Interviewer: The target is a type II toxin-antitoxin system PemK/MazF family toxin.

Target sequence: MDATHLSQVRIGYVMMAKPKHFEPRPPNSTTIGQHPVVVLTGPDADGKVRVASMSHRHPDNPPQRAASYYNLPVDPVKGEGTISIGTPKIIHFSLLKPTNPQTMMSGQDFARLKADILQHHPGCL

Starting minibinder: SLAKYGLNSPFAYPSYEEDREIVAELRRIARERGLGAEDLMRFVEREGLSQLYDEEDVAEILA

Modelled complex:
Amino acid sequence: MDATHLSQVRIGYVMMAKPKHFEPRPPNSTTIGQHPVVVLTGPDADGKVRVASMSHRHPDNPPQRAASYYNLPVDPVKGEGTISIGTPKIIHFSLLKPTNPQTMMSGQDFARLKADILQHHPGCL
Amino acid sequence: SLAKYGLNSPFAYPSYEEDREIVAELRRIARERGLGAEDLMRFVEREGLSQLYDEEDVAEILA
Repeated sequence: MDATHLSQVRIGYVMMAKPKHFEPRPPNSTTIGQHPVVVLTGPDADGKVRVASMSHRHPDNPPQRAASYYNLPVDPVKGEGTISIGTPKIIHFSLLKPTNPQTMMSGQDFARLKADILQHHPGCL
Repeated sequence: SLAKYGLNSPFAYPSYEEDREIVAELRRIARERGLGAEDLMRFVEREGLSQLYDEEDVAEILA
């Protein structure tokens, strides 16, 4: 079964993506497997969505905020991750996978995230 | 063991350093056992890592 159909892309949800599929592609990303992202937009005409990437201990695409700042879940063993509020990464929707269980940001937290991204990069969404 | 990285939470994913360690171990195992892509992918599945690494990743590990 294909990884994702258009109807499965959910704005404000956490989804999984491999950083090597981001535009721009992060350096040294070939060996990095699936990592969470927050979906910021629906697909454009080319099937591309904008996402905010999350990471542990190796933040890419500054500036970063602690995941708990937006009430994103923190695993008690792995500890605090971060989410990028820099220029969103671009990825084709078919390369996103849903999480299990699905995780949706509250409307308020998602609006705060988008506002912080837009403050740094007006017009990027 | 590698099996502990196959957690069901999207927020229990490995760090970049842990990803690097897992990939190095998979490459070492494939080299030691003479595994091709299909056998390495079966090993990944058996270890509970298939939600993190798929056939594309396996091909790159062996390349």

Designer: All structures and outcomes here are computed rather than measured, with each effect judged by comparing predicted interfaces.

Interviewer: What does P10Q do? The binder's Pro10 sits in a loop, against the target's Met16 and Thr99.

Designer: It is predicted to be neutral, so the starting design remains the parent. Glutamine keeps both contacts and adds a hydrogen bond to the target's Asn100 backbone. Elsewhere, binder Asp19 loses its hydrogen bond to target His35, so gains and losses may cancel.

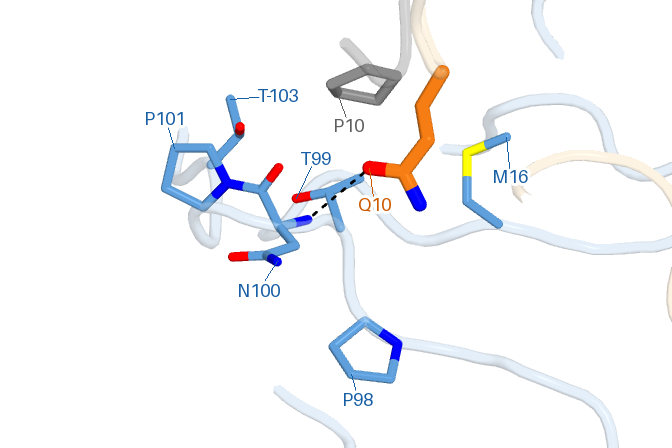
P10Q near target Met16, Thr99 and Asn100, with the old side chain gray, the new one orange and target residues blue. Each close-up shows one of several predicted models, with close polar atoms joined by dashes; the text follows the consensus of the predictions, so the two can differ.

Interviewer: And S15E, in the same loop? Ser15 only grazes the target's His35, His56 and Lys78.

Designer: The modelled interface deteriorates. The variant cannot be placed reliably, so its contacts offer no explanation.

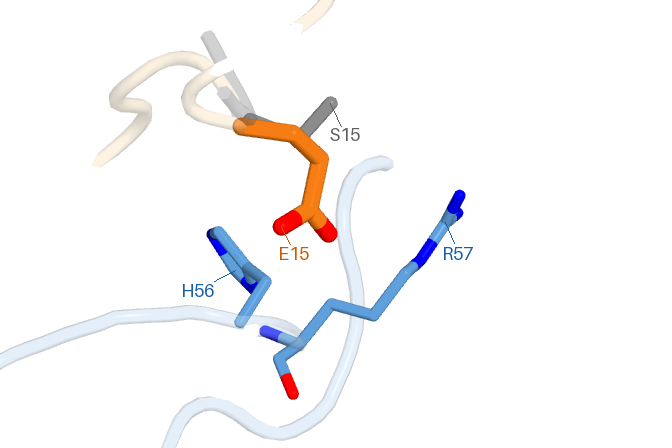
S15E beside target His56 and Arg57.

Interviewer: In the binder's third helix, Asp57 rests against target Lys18 and forms salt bridges with it and Lys20. What about D57E?

Designer: Predicted binding is essentially unchanged, and the parent stays. Glutamate keeps both bridges and reaches target Thr31, while binder Glu60 loses its bridge to Lys20. Either acidic side chain seems to suit these lysines.

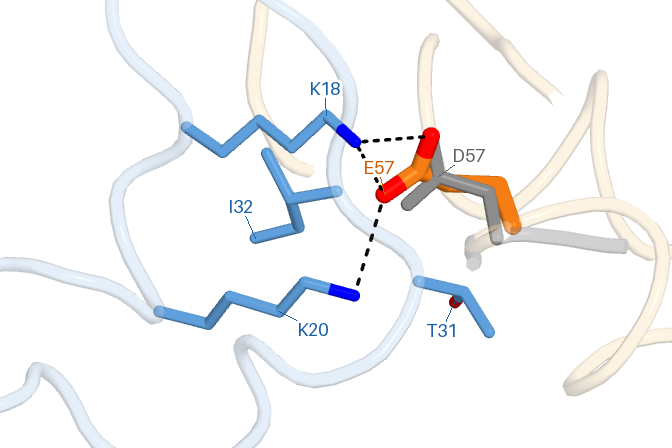
D57E with target Lys18, Lys20 and Thr31.

Interviewer: E17D shortens a side chain in the first helix that has no steady contact with the target. What happens?

Designer: The modelled interaction gets stronger, and this variant becomes the parent. Asp17 has no steady partner either, so the contacts do not explain the gain.

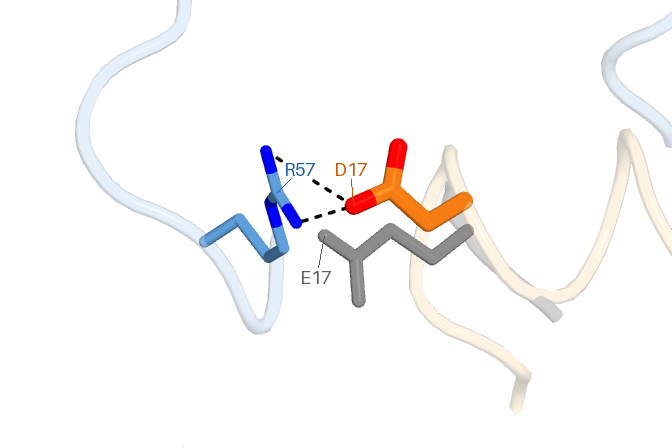
E17D near target Arg57.

Interviewer: How does A12S fare? Ala12, in the binder's loop, lies against target Asp75.

Designer: It is predicted to impair binding. Serine hydrogen-bonds to Asp75, but binder Tyr13 loses contact with target Met54. The new bond may not repay that loss and the cost of stripping water from two polar groups.

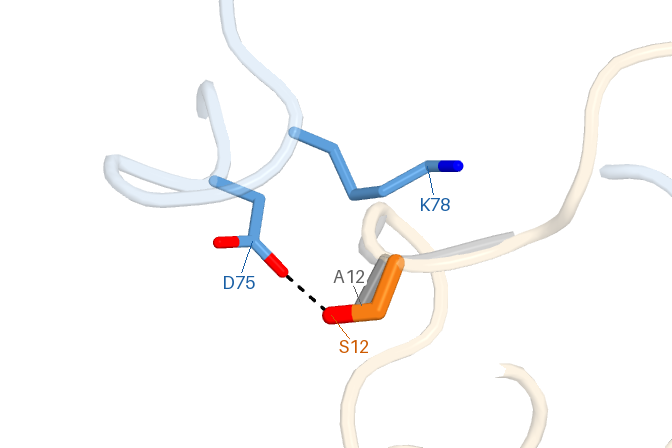
A12S with target Asp75 and Lys78.

Interviewer: Glu18 in the binder's first helix forms a salt bridge with target Lys78. What does E18L do?

Designer: This variant is expected to be a much weaker binder. Its position on the target is uncertain, but leucine has no charge to pair with the lysine, which is a likely cause.

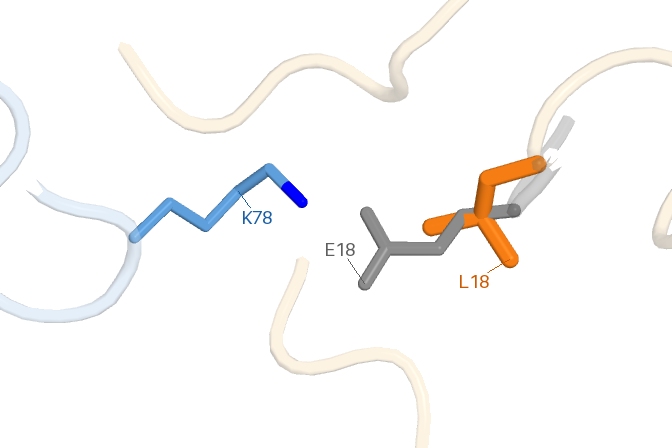
E18L beside target Lys78.

Interviewer: What about L2F? Leu2 lies in the loop near the binder's amino terminus and makes no lasting target contact.

Designer: The modelled interface improves greatly, so L2F joins E17D in the parent. Phe2 makes no lasting contact itself. However, binder Tyr5 gains a backbone hydrogen bond to target Lys78, binder Leu7 settles against that lysine, and binder Leu52 meets target Gln34. The binder's Pro10 and Phe11 give up some contacts. The larger ring may act indirectly by repositioning the loop.

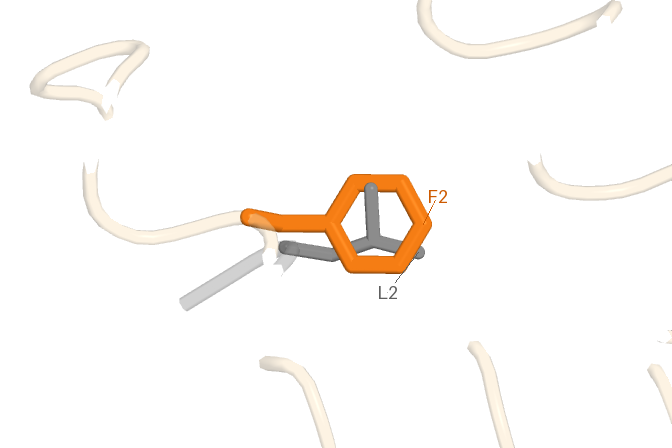
L2F, with no target residue near enough to be drawn.

Interviewer: With the loop's Leu7 now against target Lys78, what does L7Y do?

Designer: The substitution is predicted to be deleterious. Tyr7 finds no steady partner, and the hydrogen bonds from binder Tyr5 to target Lys78 and from binder Ser9 to target Asp75 disappear. The ring may fit poorly along the lysine's hydrocarbon stem.

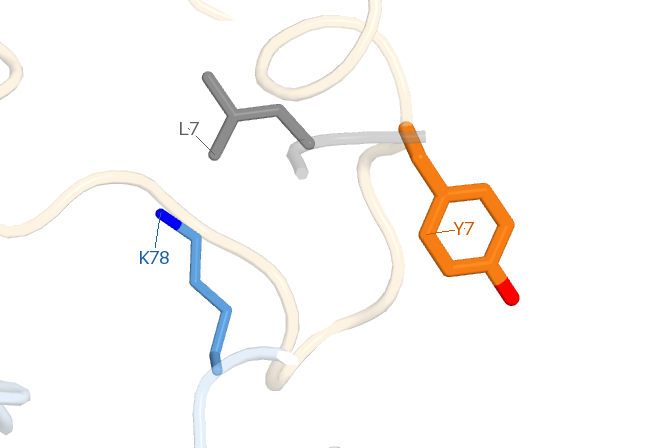
L7Y beside target Lys78.

Interviewer: And L7I, which puts an isomer of leucine at that same Lys78 contact?

Designer: The modelled interaction gets weaker. Ile7 also fails to hold the lysine, and binder Leu52 loses its close fit against target Gln34. Together, the two variants suggest that leucine's shape matters beyond its hydrophobicity.

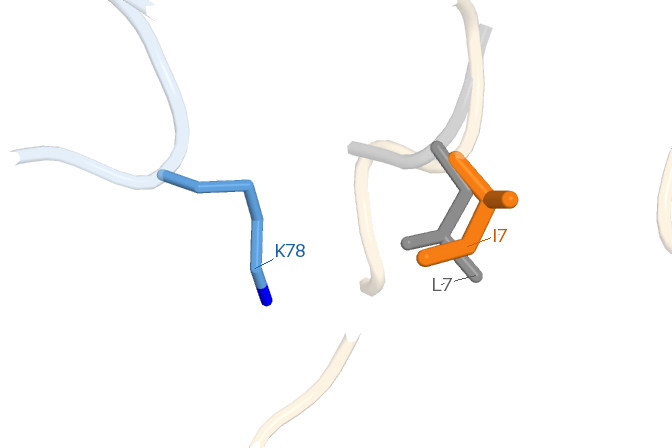
L7I beside target Lys78.

Interviewer: Tyr53, in the loop before the binder's third helix, lies against target Gly33. What comes of Y53A?

Designer: It is predicted to impair binding severely. Alanine merely brushes the target's Lys18 and Ile32, and binder Asp19 loses its bond to target His35. Glycine leaves the backbone exposed, and a broad ring probably covers it in a way a methyl group cannot.

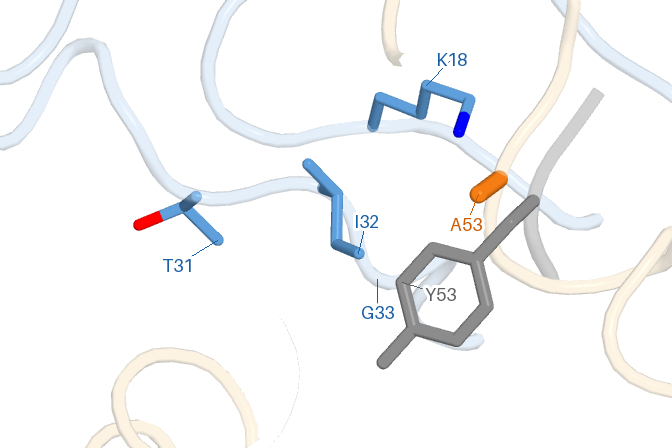
Y53A with target Lys18, Ile32 and Gly33.

Interviewer: What about Y16P in the first helix? Tyr16 touches the target's Pro19, Ile32 and His35.

Designer: The modelled interface deteriorates sharply. Proline touches only target Thr31, and the binder's Asp19 and Arg20 no longer nestle against target Ile32. Losing the aromatic surface probably hurts, and proline may also distort the helix.

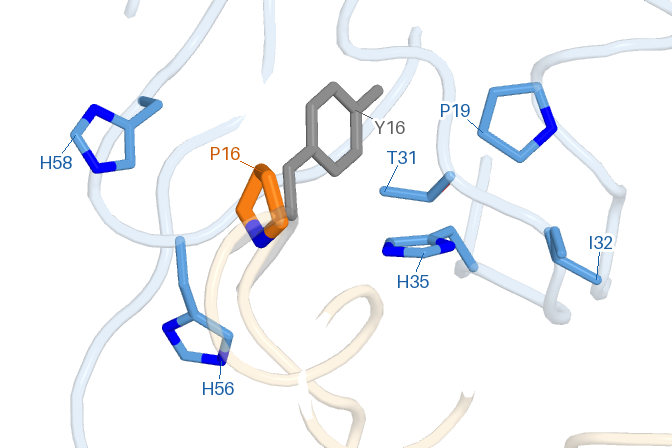
Y16P with target Pro19, Thr31, Ile32 and His35.

Interviewer: The backbone of binder Pro14, in the loop, hydrogen-bonds to target His35. How does P14E fare?

Designer: A far weaker binder is expected, with no dependable bound arrangement. Proline restricts the backbone, so it may hold the loop in a shape that presents its carbonyl to the histidine.

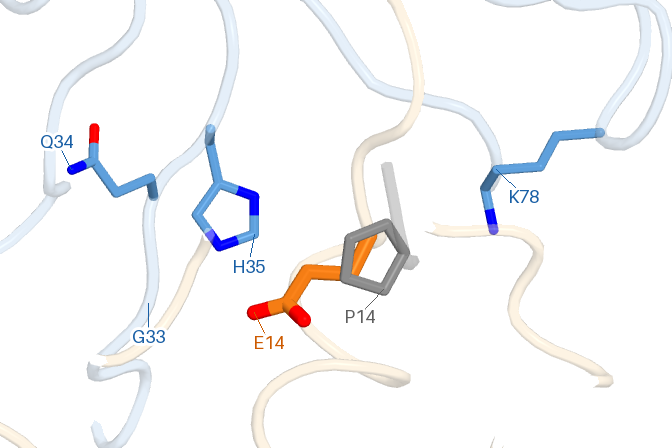
P14E near target Gln34, His35 and Lys78.

Interviewer: And L52N? The binder's loop residue Leu52 leans on target Gln34, and their backbones share a hydrogen bond.

Designer: It is predicted to be strongly deleterious. Asparagine keeps that bond and adds another to the Gln34 backbone, but leucine's packing is gone. The binder's Tyr16, Asp19 and Arg20 also lose contact with target Ile32. Nonpolar bulk seems more valuable here than an extra hydrogen bond.

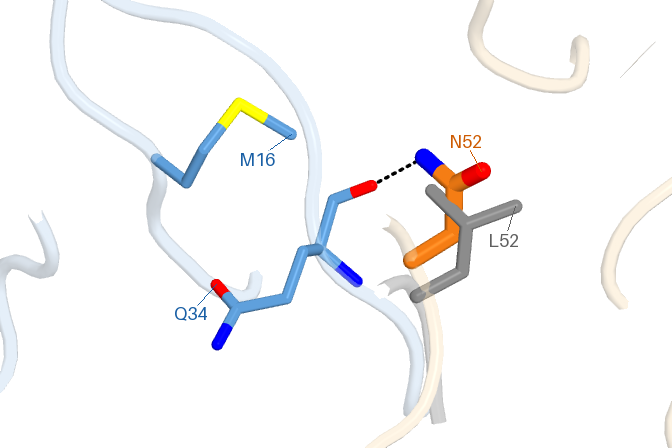
L52N with target Met16 and Gln34.

Interviewer: Glu56 in the binder's third helix forms a salt bridge with target Lys18 and a hydrogen bond with target His21. What does E56R do?

Designer: The modelled interaction gets much weaker. Arginine keeps neither partner and finds no steady replacement. Its positive charge is probably repelled by this lysine-bearing patch.

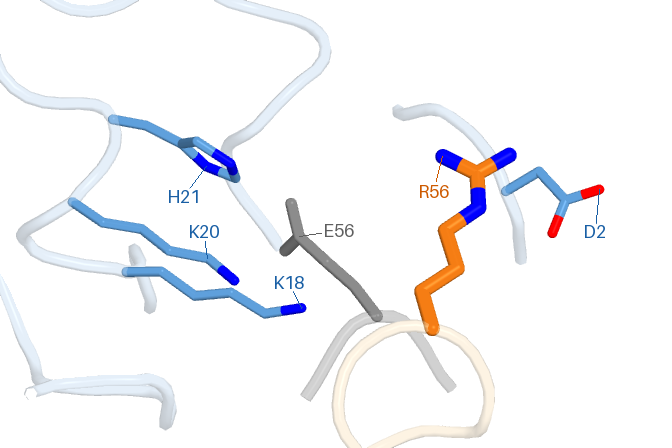
E56R near target Lys18, Lys20 and His21.

Interviewer: The binder's loop residue Tyr13 sits against the target's His35, Pro36, Met54, Ser55 and His56, with hydrogen bonds to the last two. What about Y13R?

Designer: That is predicted to impair binding greatly. No trustworthy placement emerges, but a flexible, charged chain is plausibly a poor replacement for a ring that fits so many neighbours.

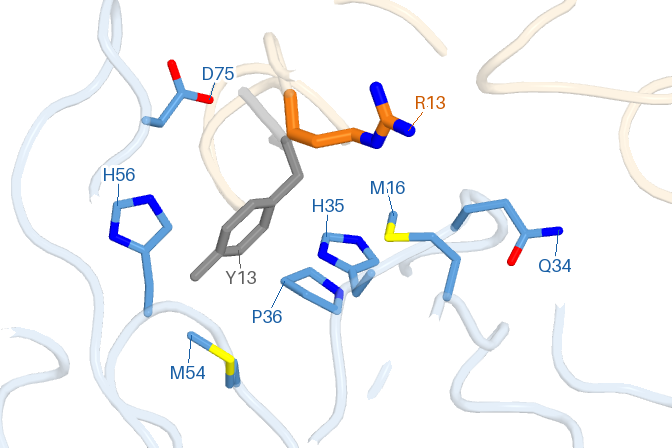
Y13R with target His35, Pro36, Met54 and His56.

Interviewer: And Y13D, which puts a short acidic side chain among those same neighbours?

Designer: The modelled interface deteriorates markedly. Aspartate hydrogen-bonds to target His35 and touches Pro36, but loses Met54, Ser55 and His56. Since both charges fare badly, the site probably favors tyrosine's uncharged aromatic bulk.

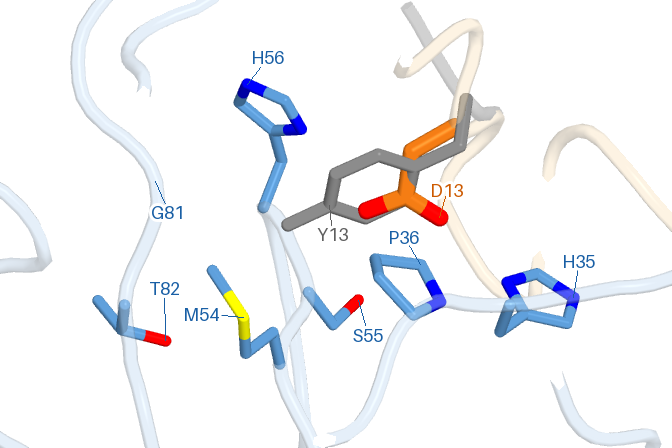
Y13D with target His35, Pro36, Met54, Ser55 and His56.

Interviewer: Asp19 in the binder's first helix touches target Ile32 and hydrogen-bonds to the target's His35 and Gly33 backbone. What happens with D19W?

Designer: The variant is expected to be a much weaker binder, and its bound geometry is uncertain. Tryptophan cannot accept hydrogen bonds as a carboxylate does, and it may be too large for the space.

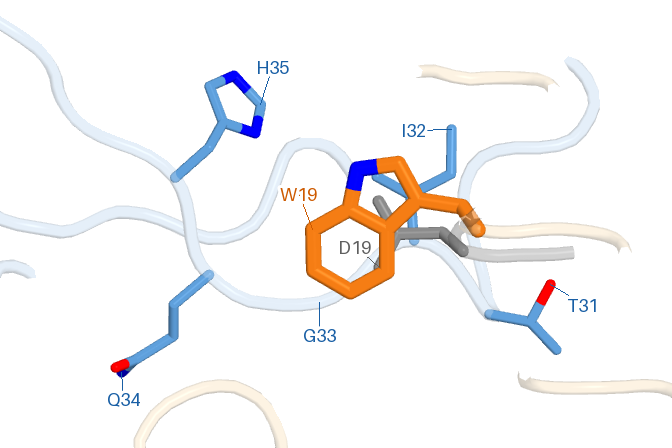
D19W near target Ile32, Gly33 and His35.

Interviewer: What does P14H do at the loop proline whose backbone bonds to target His35?

Designer: The modelled interaction gets far weaker. His14 loses that bond and only skims the target, while the binder's Tyr5 and Leu7 let go of target Lys78. As with P14E, losing proline's rigidity may unsettle the loop.

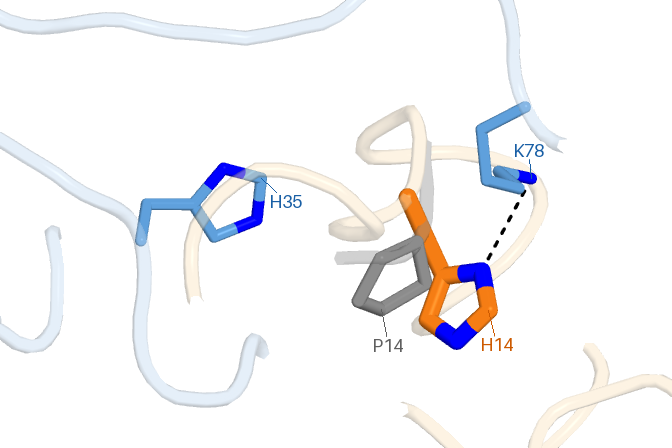
P14H with target His35 and Lys78.

Interviewer: Which design comes out best overall?

Designer: The one carrying L2F+E17D, which is expected to be a much stronger binder than the starting design.

Final sequence: SFAKYGLNSPFAYPSYDEDREIVAELRRIARERGLGAEDLMRFVEREGLSQLYDEEDVAEILA

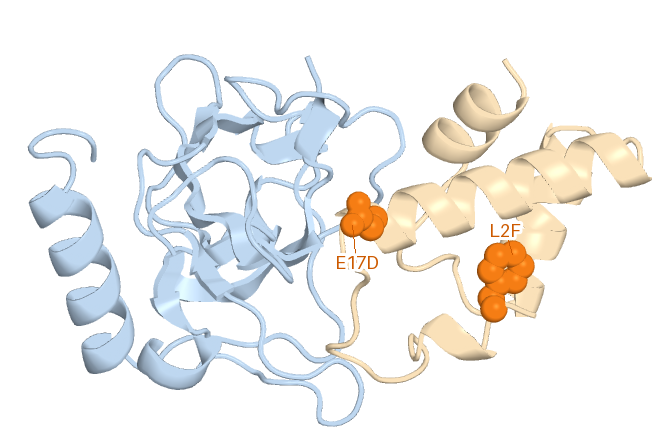
The final complex, with the target pale blue, the binder pale orange and the L2F+E17D side chains as orange spheres.

Interviewer: What does this target want from a binder?

Designer: The predictions favor aromatic rings at three binder positions: Tyr13 against the target's His35, Pro36 and Met54 to His56, Tyr16 against its Pro19, Ile32 and His35, and Tyr53 over its Gly33. They favor leucine at binder positions 7 and 52, against target Lys78 and Gln34, along with proline at 14 and alanine over serine at 12.

Acidic side chains supply much of the polar interface. Binder Glu18 pairs with target Lys78, binder Asp19 bonds to target Gly33 and His35, and the binder's Asp54, Glu56, Asp57 and Glu60 face the target's Lys18 and Lys20, with either acid tolerated at 57. Phe2 and Asp17 are also favored in the binder, apparently for indirect reasons.

The predictions argue against removing those tyrosine rings, replacing the acids at 18, 19 or 56 with hydrophobic or positive side chains, putting glutamate at 15, or trading a snug nonpolar contact for an extra hydrogen bond.